Q: What is the target, and where does the binder sit?

A: It is a type 11 methyltransferase from Paenibacillus. The site combines helices and loops, with nonpolar side chains among charged ones, and a 63-residue minibinder lays two helices across it. Every structure here is predicted, and every binding outcome is computed from those structures rather than measured.

Q: Here is the target sequence: MNGEKSDPLYEGAWWDEHCTFFSDEALWERGGRKQLLAYLRSFAGEPAGCRLLDVGCGPGIGTRRFAELGFCASGVDLSPGMTAAARRTGLDIRLADGCQLPYESGSFDYTVACTVVEWVRHPMALLAEMKRVTRPGGGVITAILGPRTLPHDDAFRRLYGEPANYNMLLPVELHRALTETGLSIRSTTGVRHPDVPVELYRQMDMVTKSFCSTMWIVGADKPAE

And here is the starting binder: GKEEMLKILRKLKVEYIDFKNKVQEAIKKAKEEGIDNDSYLEDIDSEISKALENLDELEAKLQ

Predicted complex (target, then binder):
């Protein structure tokens, strides 16, 4: 295999066949995705009237939850099967590659990618598009799976330009990518690994928490011009 | 209590030492295959070392 254009991982049909895990509504009722909802509400302050794009929306469960918080939520996904399911929300759902978003610059107050950045071949291109469609002064929120949730050896192939099932994108890499994209990190929060006692987790510094979290959530601001 | 916290903390340290070893093996493999290895893998290795230092500090406080 010689190129990302022929890589099944970056084709929507592949996601229809291999990623039923992300279709589980229970994922949004507890754990990391529930904490993402709380984080978004706090980050935005007042969701009502704010336009939000859910990048990699899957079957639209998260998109619907963002709308329930008060956002004017839209979604995009690369998978035809996922977007067909997501349209049942009645929200604006488009079939698109997150690296070429089908919106004009500045169309949204907020953009969100929940467990998406670590799956795309070119995370910088995805982040650049999220930044582009976010208005100046708006926010870009990303959530990634924490370390030791997927095989690391397989993910390291991405550093050589080869296809991988999972880009092991650590919090340090996400922070660098956001900063290099020209975004300003406002805050982070982690979803504690259940095997780490709350009392110990609270005393950990940021770097240590990032290795002891099942999900790492980062909110970044797009500079106001 | 303290003894249970120390057991969990020490288990975490073992897990992150194992993770660090895997990253170091990936660095070695990339060099052997002549693959361009910028500072990315070494940054990951450094961050694991920082986490292990914080766990050492917390262990000292619990003892």
């Amino acid at each position: 295999m010689n190129g990302e254009k022929s890589d099944p991982l970056y084709e929507g049909a592949w996601w229809d066949e291999h990623c039923t895990f992300f279709s589980d509504e229970a994922l949004w009722e507890r754990g990391g995705r529930k904490q993402l909802l709380a984080y978004l509400r706090s980050f935005a302050g007042e969701p009502a009237g704010c336009r939000l794009l859910d990048v990699g929306c899957g079957p639209g469960i998260g998109t619907r939850r963002f709308a329930e918080l008060g956002f004017c939520a839209s979604g995009v996904d690369l998978s035809p099967g996922m977007t067909a399911a997501a349209r049942r929300t009645g929200l604006d759902i488009r079939l698109a590659d997150g690296c070429q978003l089908p919106y004009e610059s500045g169309s949204f107050d907020y953009t969100v990618a929940c467990t998406v950045v670590e799956w795309v071949r070119h995370p910088m291109a995805l982040l650049a598009e999220m930044k582009r469609v976010t208005r100046p002064g708006g926010g870009v929120i990303t959530a990634i799976l924490g370390p030791r949730t997927l095989p690391h050896d397989d993910a390291f192939r991405r550093l050589y330009g080869e296809p991988a099932n999972y880009n092991m994108l650590l919090p340090v890499e996400l922070h660098r990518a956001l900063t290099e994209t020209g975004l300003s990190i406002r805050s982070t929060t982690g979803v504690r690994h259940p095997d780490v006692p709350v009392e110990l987790y609270r005393q950990m510094d940021m770097v240590t928490k990032s290795f002891c979290s099942t999900m790492w959530i980062v909110g970044a601001d797009k500079p106001a011009e | 209590g303290k003894e249970e916290m120390l057991k969990i903390l020490r288990k975490l340290k073992v897990e992150y030492i194992d993770f660090k070893n895997k990253v170091q093996e990936a660095i070695k493999k990339a060099k052997e295959e002549g693959i361009d290895n910028d500072s990315y893998l070494e940054d990951i290795d450094s961050e694991i070392s920082k986490a292990l230092e914080n766990l050492d500090e917390l262990e000292a406080k619990l003892q």

How do we compare variants?

A: Each trial is compared with the parent sequence, meaning the best design so far. Mutations are always in the binder, and residues numbered above 63 belong to the target.

Q: Binder Asn54 hydrogen-bonds to the target's Thr208 and Asp205 backbone. In which direction does N54D shift predicted affinity?

A: Downward. The variant has no reliable modelled placement, so its contacts are unknown, though a negative charge near Asp205 may be unwelcome.

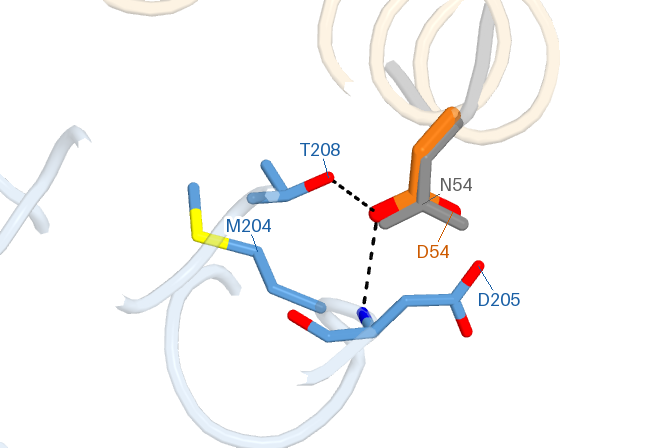
N54D is shown with the old side chain gray, the new one orange, and target Met204, Asp205 and Thr208 blue. In every panel, a dashed line is a polar contact in that particular model; the text follows the consensus of the predictions, so the two can differ.

Q: Imagine N54R+L58I, which replaces that asparagine and also Leu58, a neighbor of target Leu200, Gln203 and Met204. How would affinity compare?

A: It is predicted to be lower. The binder's placement is again uncertain, and neither mutation can be blamed individually.

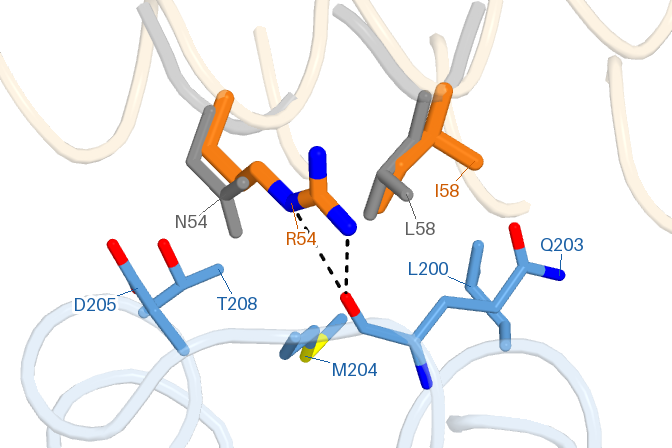
N54R+L58I is shown near target Leu200, Gln203, Met204, Asp205 and Thr208.

Q: Ile17 makes no consistent target contact, while Asp43 forms a salt bridge with Arg176. Is I17T+D43E predicted to strengthen or weaken binding?

A: To strengthen it, and both mutations enter the parent sequence. Glu43 keeps the bridge and also reaches Val172, while Thr17 stays out of the interface. Glutamate's extra length is a plausible cause, though it is not tested alone.

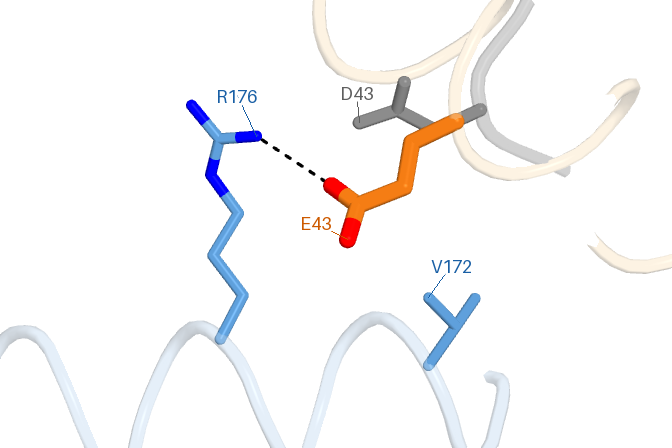
D43E is shown beside target Val172 and Arg176.

Q: Leu12, in the first helix, rests against target Cys212. Should L12W be considered a gain-of-binding variant?

A: No, it is predicted to lose binding. Trp12 touches Arg148, His193 and Val196 as well as Cys212, but binder Met5 loses Glu199. The large ring may disturb how the helix sits.

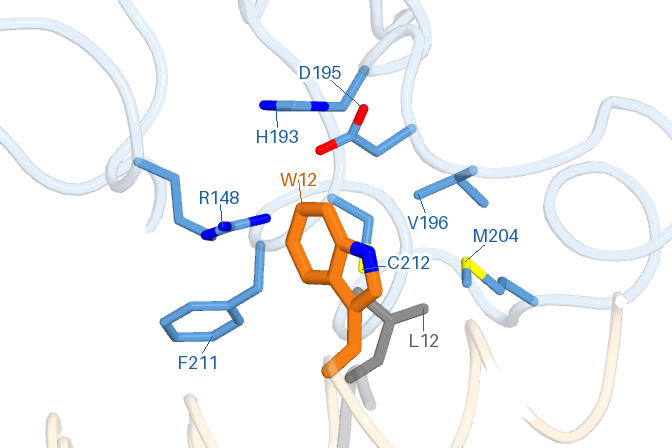
L12W is shown among target Arg148, His193, Val196 and Cys212.

Q: Ile8 lies against target Pro197. Is binding enhanced by I8T?

A: Yes, in the prediction, and it joins the parent sequence. Thr8 touches both Pro197 and Leu200, so perhaps a smaller side chain lets the helix settle closer.

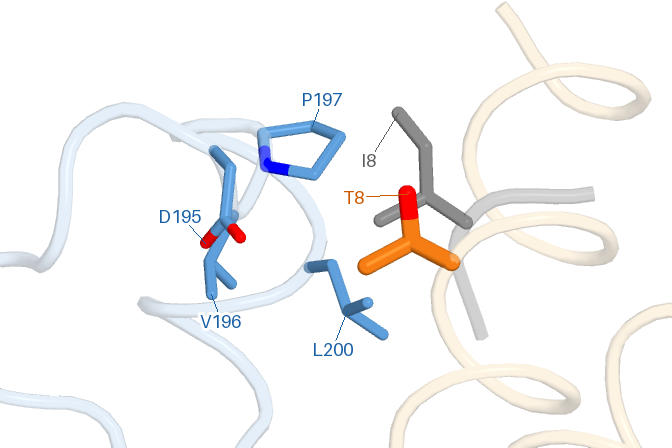
I8T is shown near target Pro197 and Leu200.

Q: Ala51, in the second helix, meets target Thr208 and Phe211. Which way does A51S move affinity?

A: Predicted affinity drops. Ser51 keeps both contacts and hydrogen-bonds to Thr208, and binder Lys22 gains a salt bridge to Asp153. Stripping water from the hydroxyl may cost more than these bonds repay.

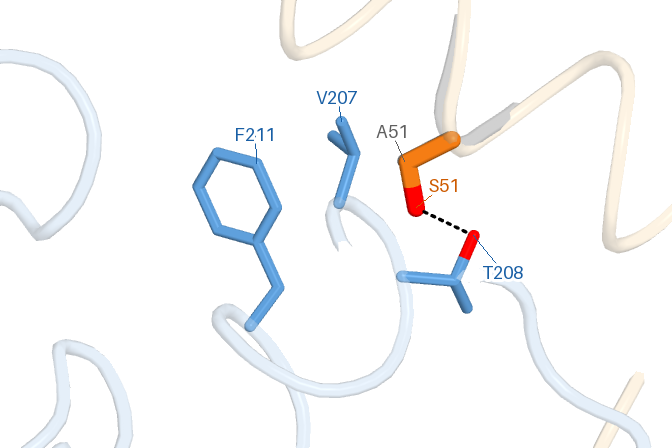
A51S is shown beside target Val207, Thr208 and Phe211.

Q: Suppose the only mutation is N54V, replacing the asparagine bonded to Asp205 and Thr208. How does affinity compare?

A: It is predicted to be far lower. Val54 touches Thr208, but its side chain cannot hydrogen-bond, which probably explains much of the loss. Binder Leu58 also loses Met204, although Val23 gains Phe156.

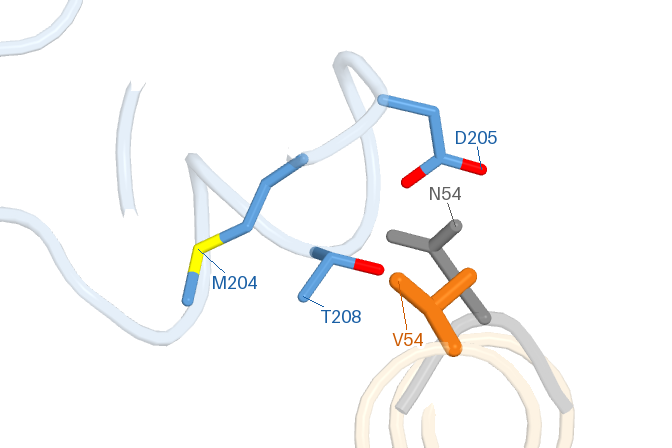
N54V is shown with target Met204, Asp205 and Thr208.

Q: Leu12 now contacts Arg148 and Cys212, and Glu25 grazes Tyr160. Does L12E+E25I strengthen or weaken predicted binding?

A: It weakens it greatly, even though Glu12 forms a salt bridge with Arg148 and keeps Cys212, and Ile25 rests on Tyr160. Partly burying a charge at position 12 may be costly, but the two effects cannot be separated.

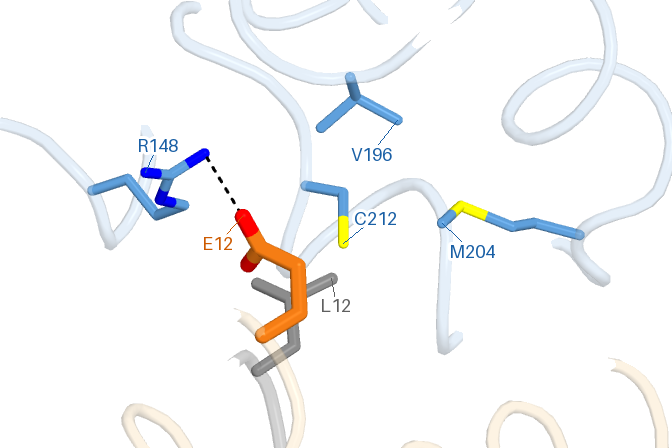
L12E is shown among target Arg148, Val196, Met204 and Cys212.

Q: Met5 spans target Pro197, Glu199 and Leu200, while Tyr40 leans on Glu173. Does M5K+Y40T count as a gain of binding?

A: No, a large loss is predicted. Lys5 retains only Glu199, and Thr40 just brushes Glu173 and Arg176. Losing methionine's nonpolar contacts could matter, as could losing the tyrosine ring.

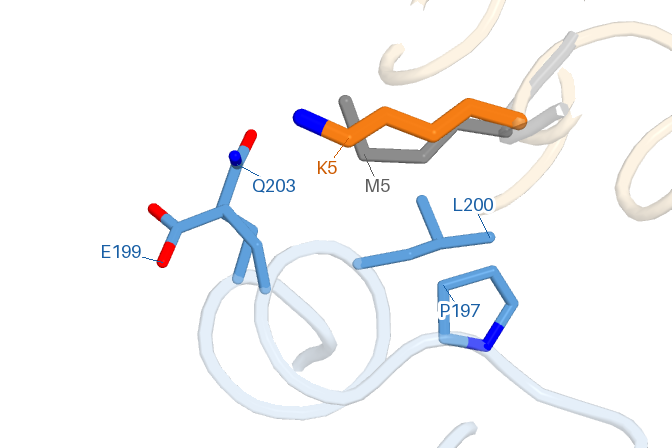
M5K is shown near target Pro197, Glu199 and Leu200.

Q: Glu15 pairs with Arg148, and Phe19 nestles against Phe156, Leu170 and Phe211. Does E15D+F19Y enhance binding?

A: No, predicted binding is essentially unaltered, so the parent sequence stays. Asp15 keeps the salt bridge, and Tyr19 keeps Phe156 and Leu170 but loses Phe211. These conservative mutations seem to preserve enough of the chemistry.

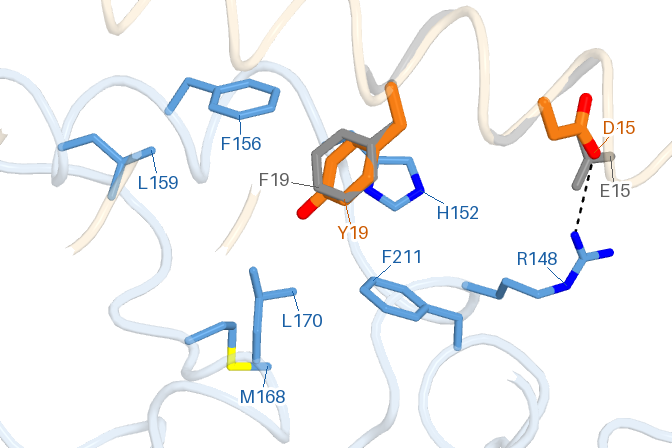
E15D+F19Y is shown with target Arg148, Phe156, Leu170 and Phe211.

Q: Leu9 touches Leu200. Tyr16 touches Arg148 and Phe211 and hydrogen-bonds to the latter's backbone. Where does L9I+Y16F send affinity?

A: Upward, by prediction, and both mutations are carried forward. Ile9 keeps Leu200, while Phe16 lies against Phe211 and Cys212. A better nonpolar fit may outweigh the lost hydrogen bond, though either mutation could be responsible.

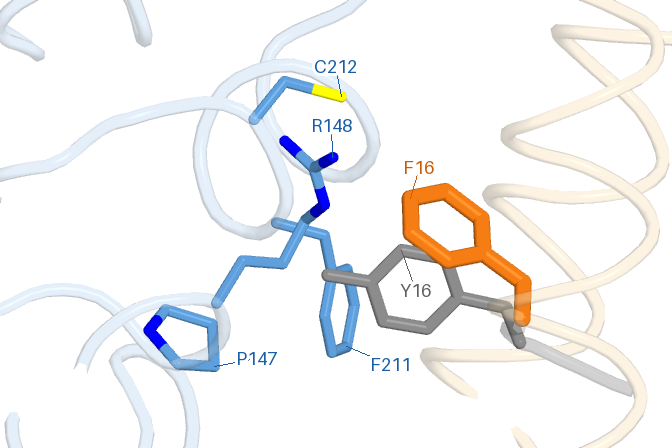
Y16F is shown beside target Arg148, Phe211 and Cys212.

Q: In this parent sequence, Tyr40 touches and hydrogen-bonds to Glu173. How would a version differing only by Y40T compare?

A: Its predicted affinity is comparable, and it is not kept. Thr40 touches Glu173, and both it and binder Ser39 hydrogen-bond to Arg176, perhaps compensating. This points to M5K in the earlier loss, although the parent sequence has since changed.

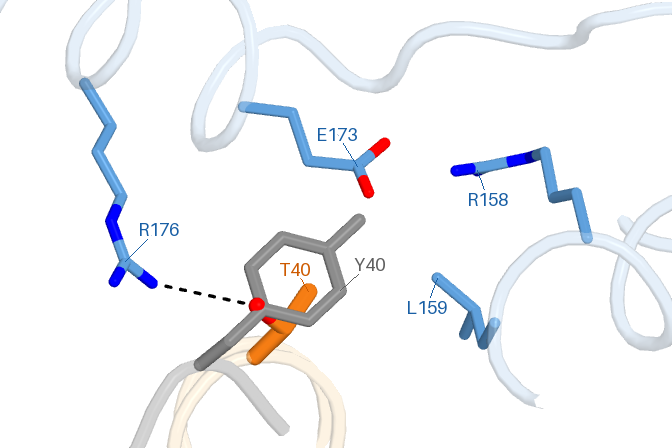
Y40T is shown near target Glu173 and Arg176.

Q: Leu41 contacts Leu159, and Leu58 contacts Gln203 and Met204. Is L41F+L58M expected to strengthen or weaken binding?

A: To weaken it. Phe41 keeps Leu159 and Met58 adds Leu200, but binder Tyr40 loses its hold on Glu173. The bulkier Phe41 might displace its neighbor, though the pair leaves the cause open.

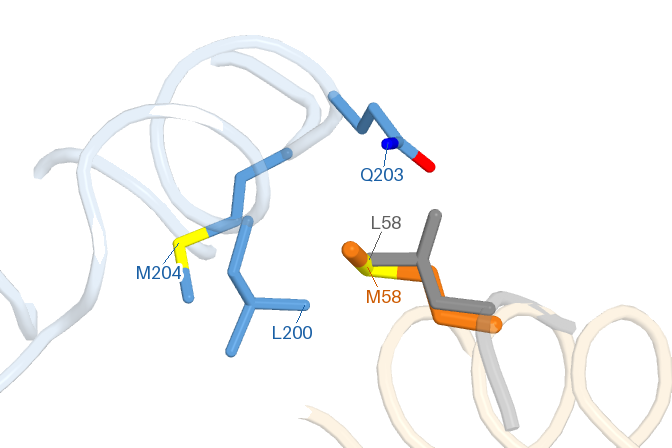
L58M is shown with target Leu200, Gln203 and Met204.

Q: Glu47 lies along Val172, Val207 and Phe211, and Leu55 meets Thr208. Is E47F+L55W a gain-of-binding variant?

A: No, predicted binding falls sharply. Phe47 keeps the same partners and Trp55 adds Met204 and Cys212, but in the first helix Phe16 loses Cys212, Phe19 loses Phe211 and Ala26 loses Leu159. The added bulk may wedge that helix away.

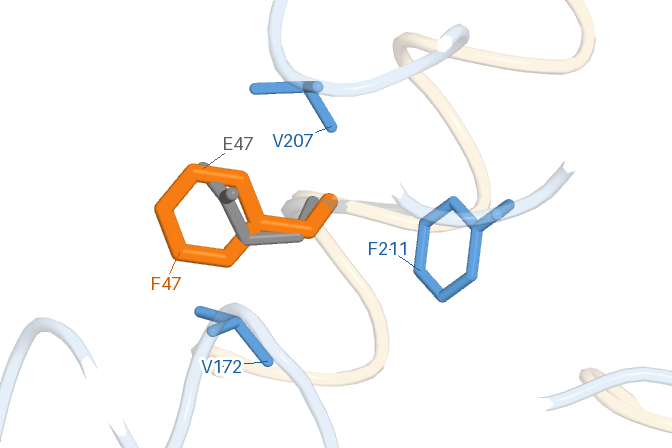
E47F is shown against target Val172, Val207 and Phe211.

Q: With Leu12 on Cys212 and Leu58 on Gln203 and Met204, is binding enhanced by L12W+L58S?

A: No, it is predicted to be greatly diminished, and no dependable arrangement emerges to explain why. L12W is already unfavorable alone in an earlier parent sequence, and serine may give up useful packing.

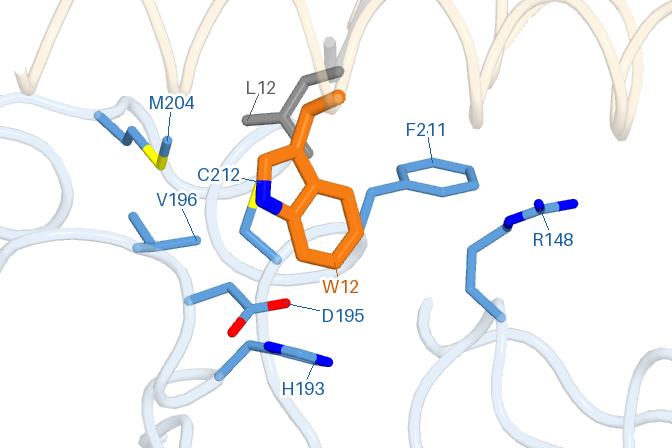
L12W is shown near target Arg148, Val196, Phe211 and Cys212.

Q: Ile9 sits on Leu200, and Ile44 on Leu170 and Glu173. In which direction does I9K+I44Y shift affinity?

A: Steeply downward, in the prediction. Lys9 still meets Leu200, while Tyr44 contacts Met168, Leu170 and Phe211. Binder Met5 loses Pro197, Phe19 loses Phe211, Tyr40 loses its hydrogen bond, and Glu43 approaches the like-charged Glu173. Crowding and a charge on a nonpolar patch could both contribute.

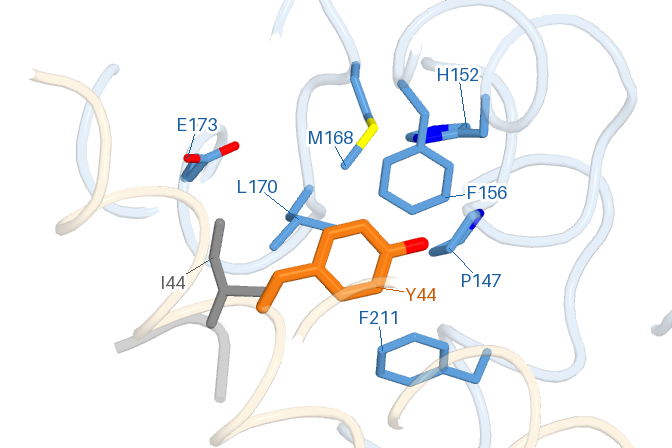
I44Y is shown among target Met168, Leu170, Glu173 and Phe211.

Q: Picture K11E+N54Q, replacing the lysine that pairs with Asp195 and the asparagine bonded to Asp205 and Thr208. How would affinity compare?

A: It is predicted to be roughly unchanged, and neither mutation is kept. Glu11 has no lasting contact, while Gln54 hydrogen-bonds to Thr208 and the backbones of Gln203 and Asp205. A neutral amide seems to suit position 54, though opposing effects could be cancelling.

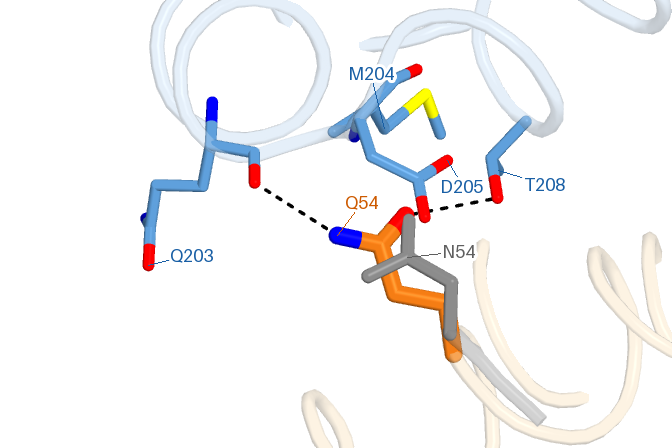
N54Q is shown with target Gln203, Met204, Asp205 and Thr208.

Q: Glu15 forms a salt bridge with Arg148. Is E15K predicted to strengthen or weaken binding?

A: Neither, so the parent sequence stands. Lys15 makes no consistent contact, and binder Ala26 loses Leu159. The bridge probably adds little, as is common where water competes for the charges.

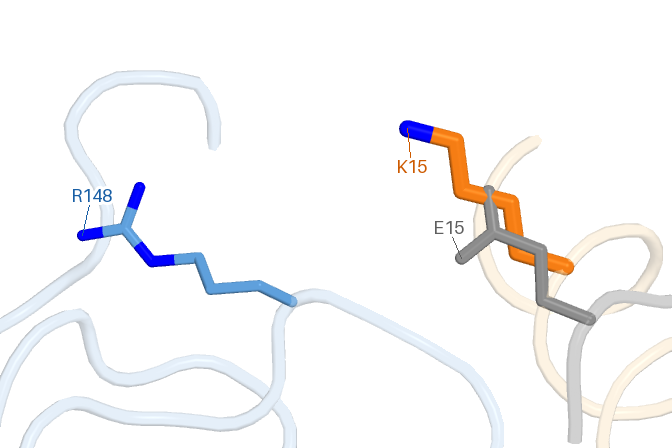
E15K is shown beside target Arg148.

Q: Which design ranks best overall?

A: The one carrying I8T+L9I+Y16F+I17T+D43E. It is predicted to bind far better than the start, with a confidently modelled interface. Its sequence is: GKEEMLKTIRKLKVEFTDFKNKVQEAIKKAKEEGIDNDSYLEEIDSEISKALENLDELEAKLQ

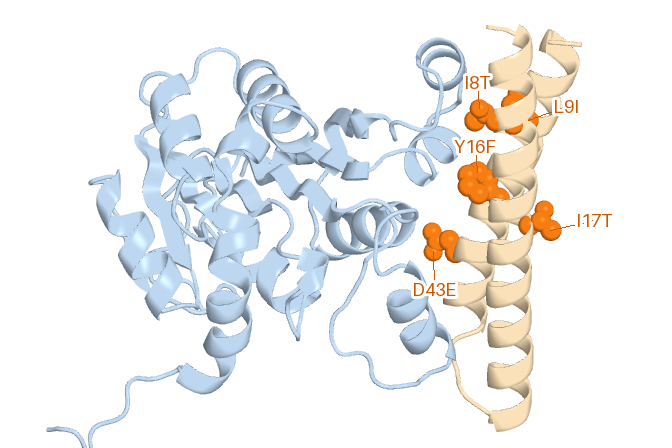
The final complex is shown with the target pale blue, the binder pale orange, and side chains that differ from the start as orange spheres.

Q: What does this target want from a binder?

A: The predictions favor closely fitted, largely nonpolar packing. Binder Phe16, Phe19, Ile48 and a small Ala51 surround target Phe211, while Met5, a compact Thr8 and Ile9 cover the patch at target Pro197 and Leu200. Medium aliphatic side chains appear to suit binder positions 12, 41, 44, 55 and 58, though most of that evidence comes from paired mutations.

Among polar contacts, they favor a neutral amide at position 54 for target Asp205 and Thr208, and probably glutamate at 43 for Arg176. Positions 15 and 40 look more tolerant. They disfavor added aromatic bulk, new charges on nonpolar patches and a hydroxyl at position 51, even when these bring extra contacts.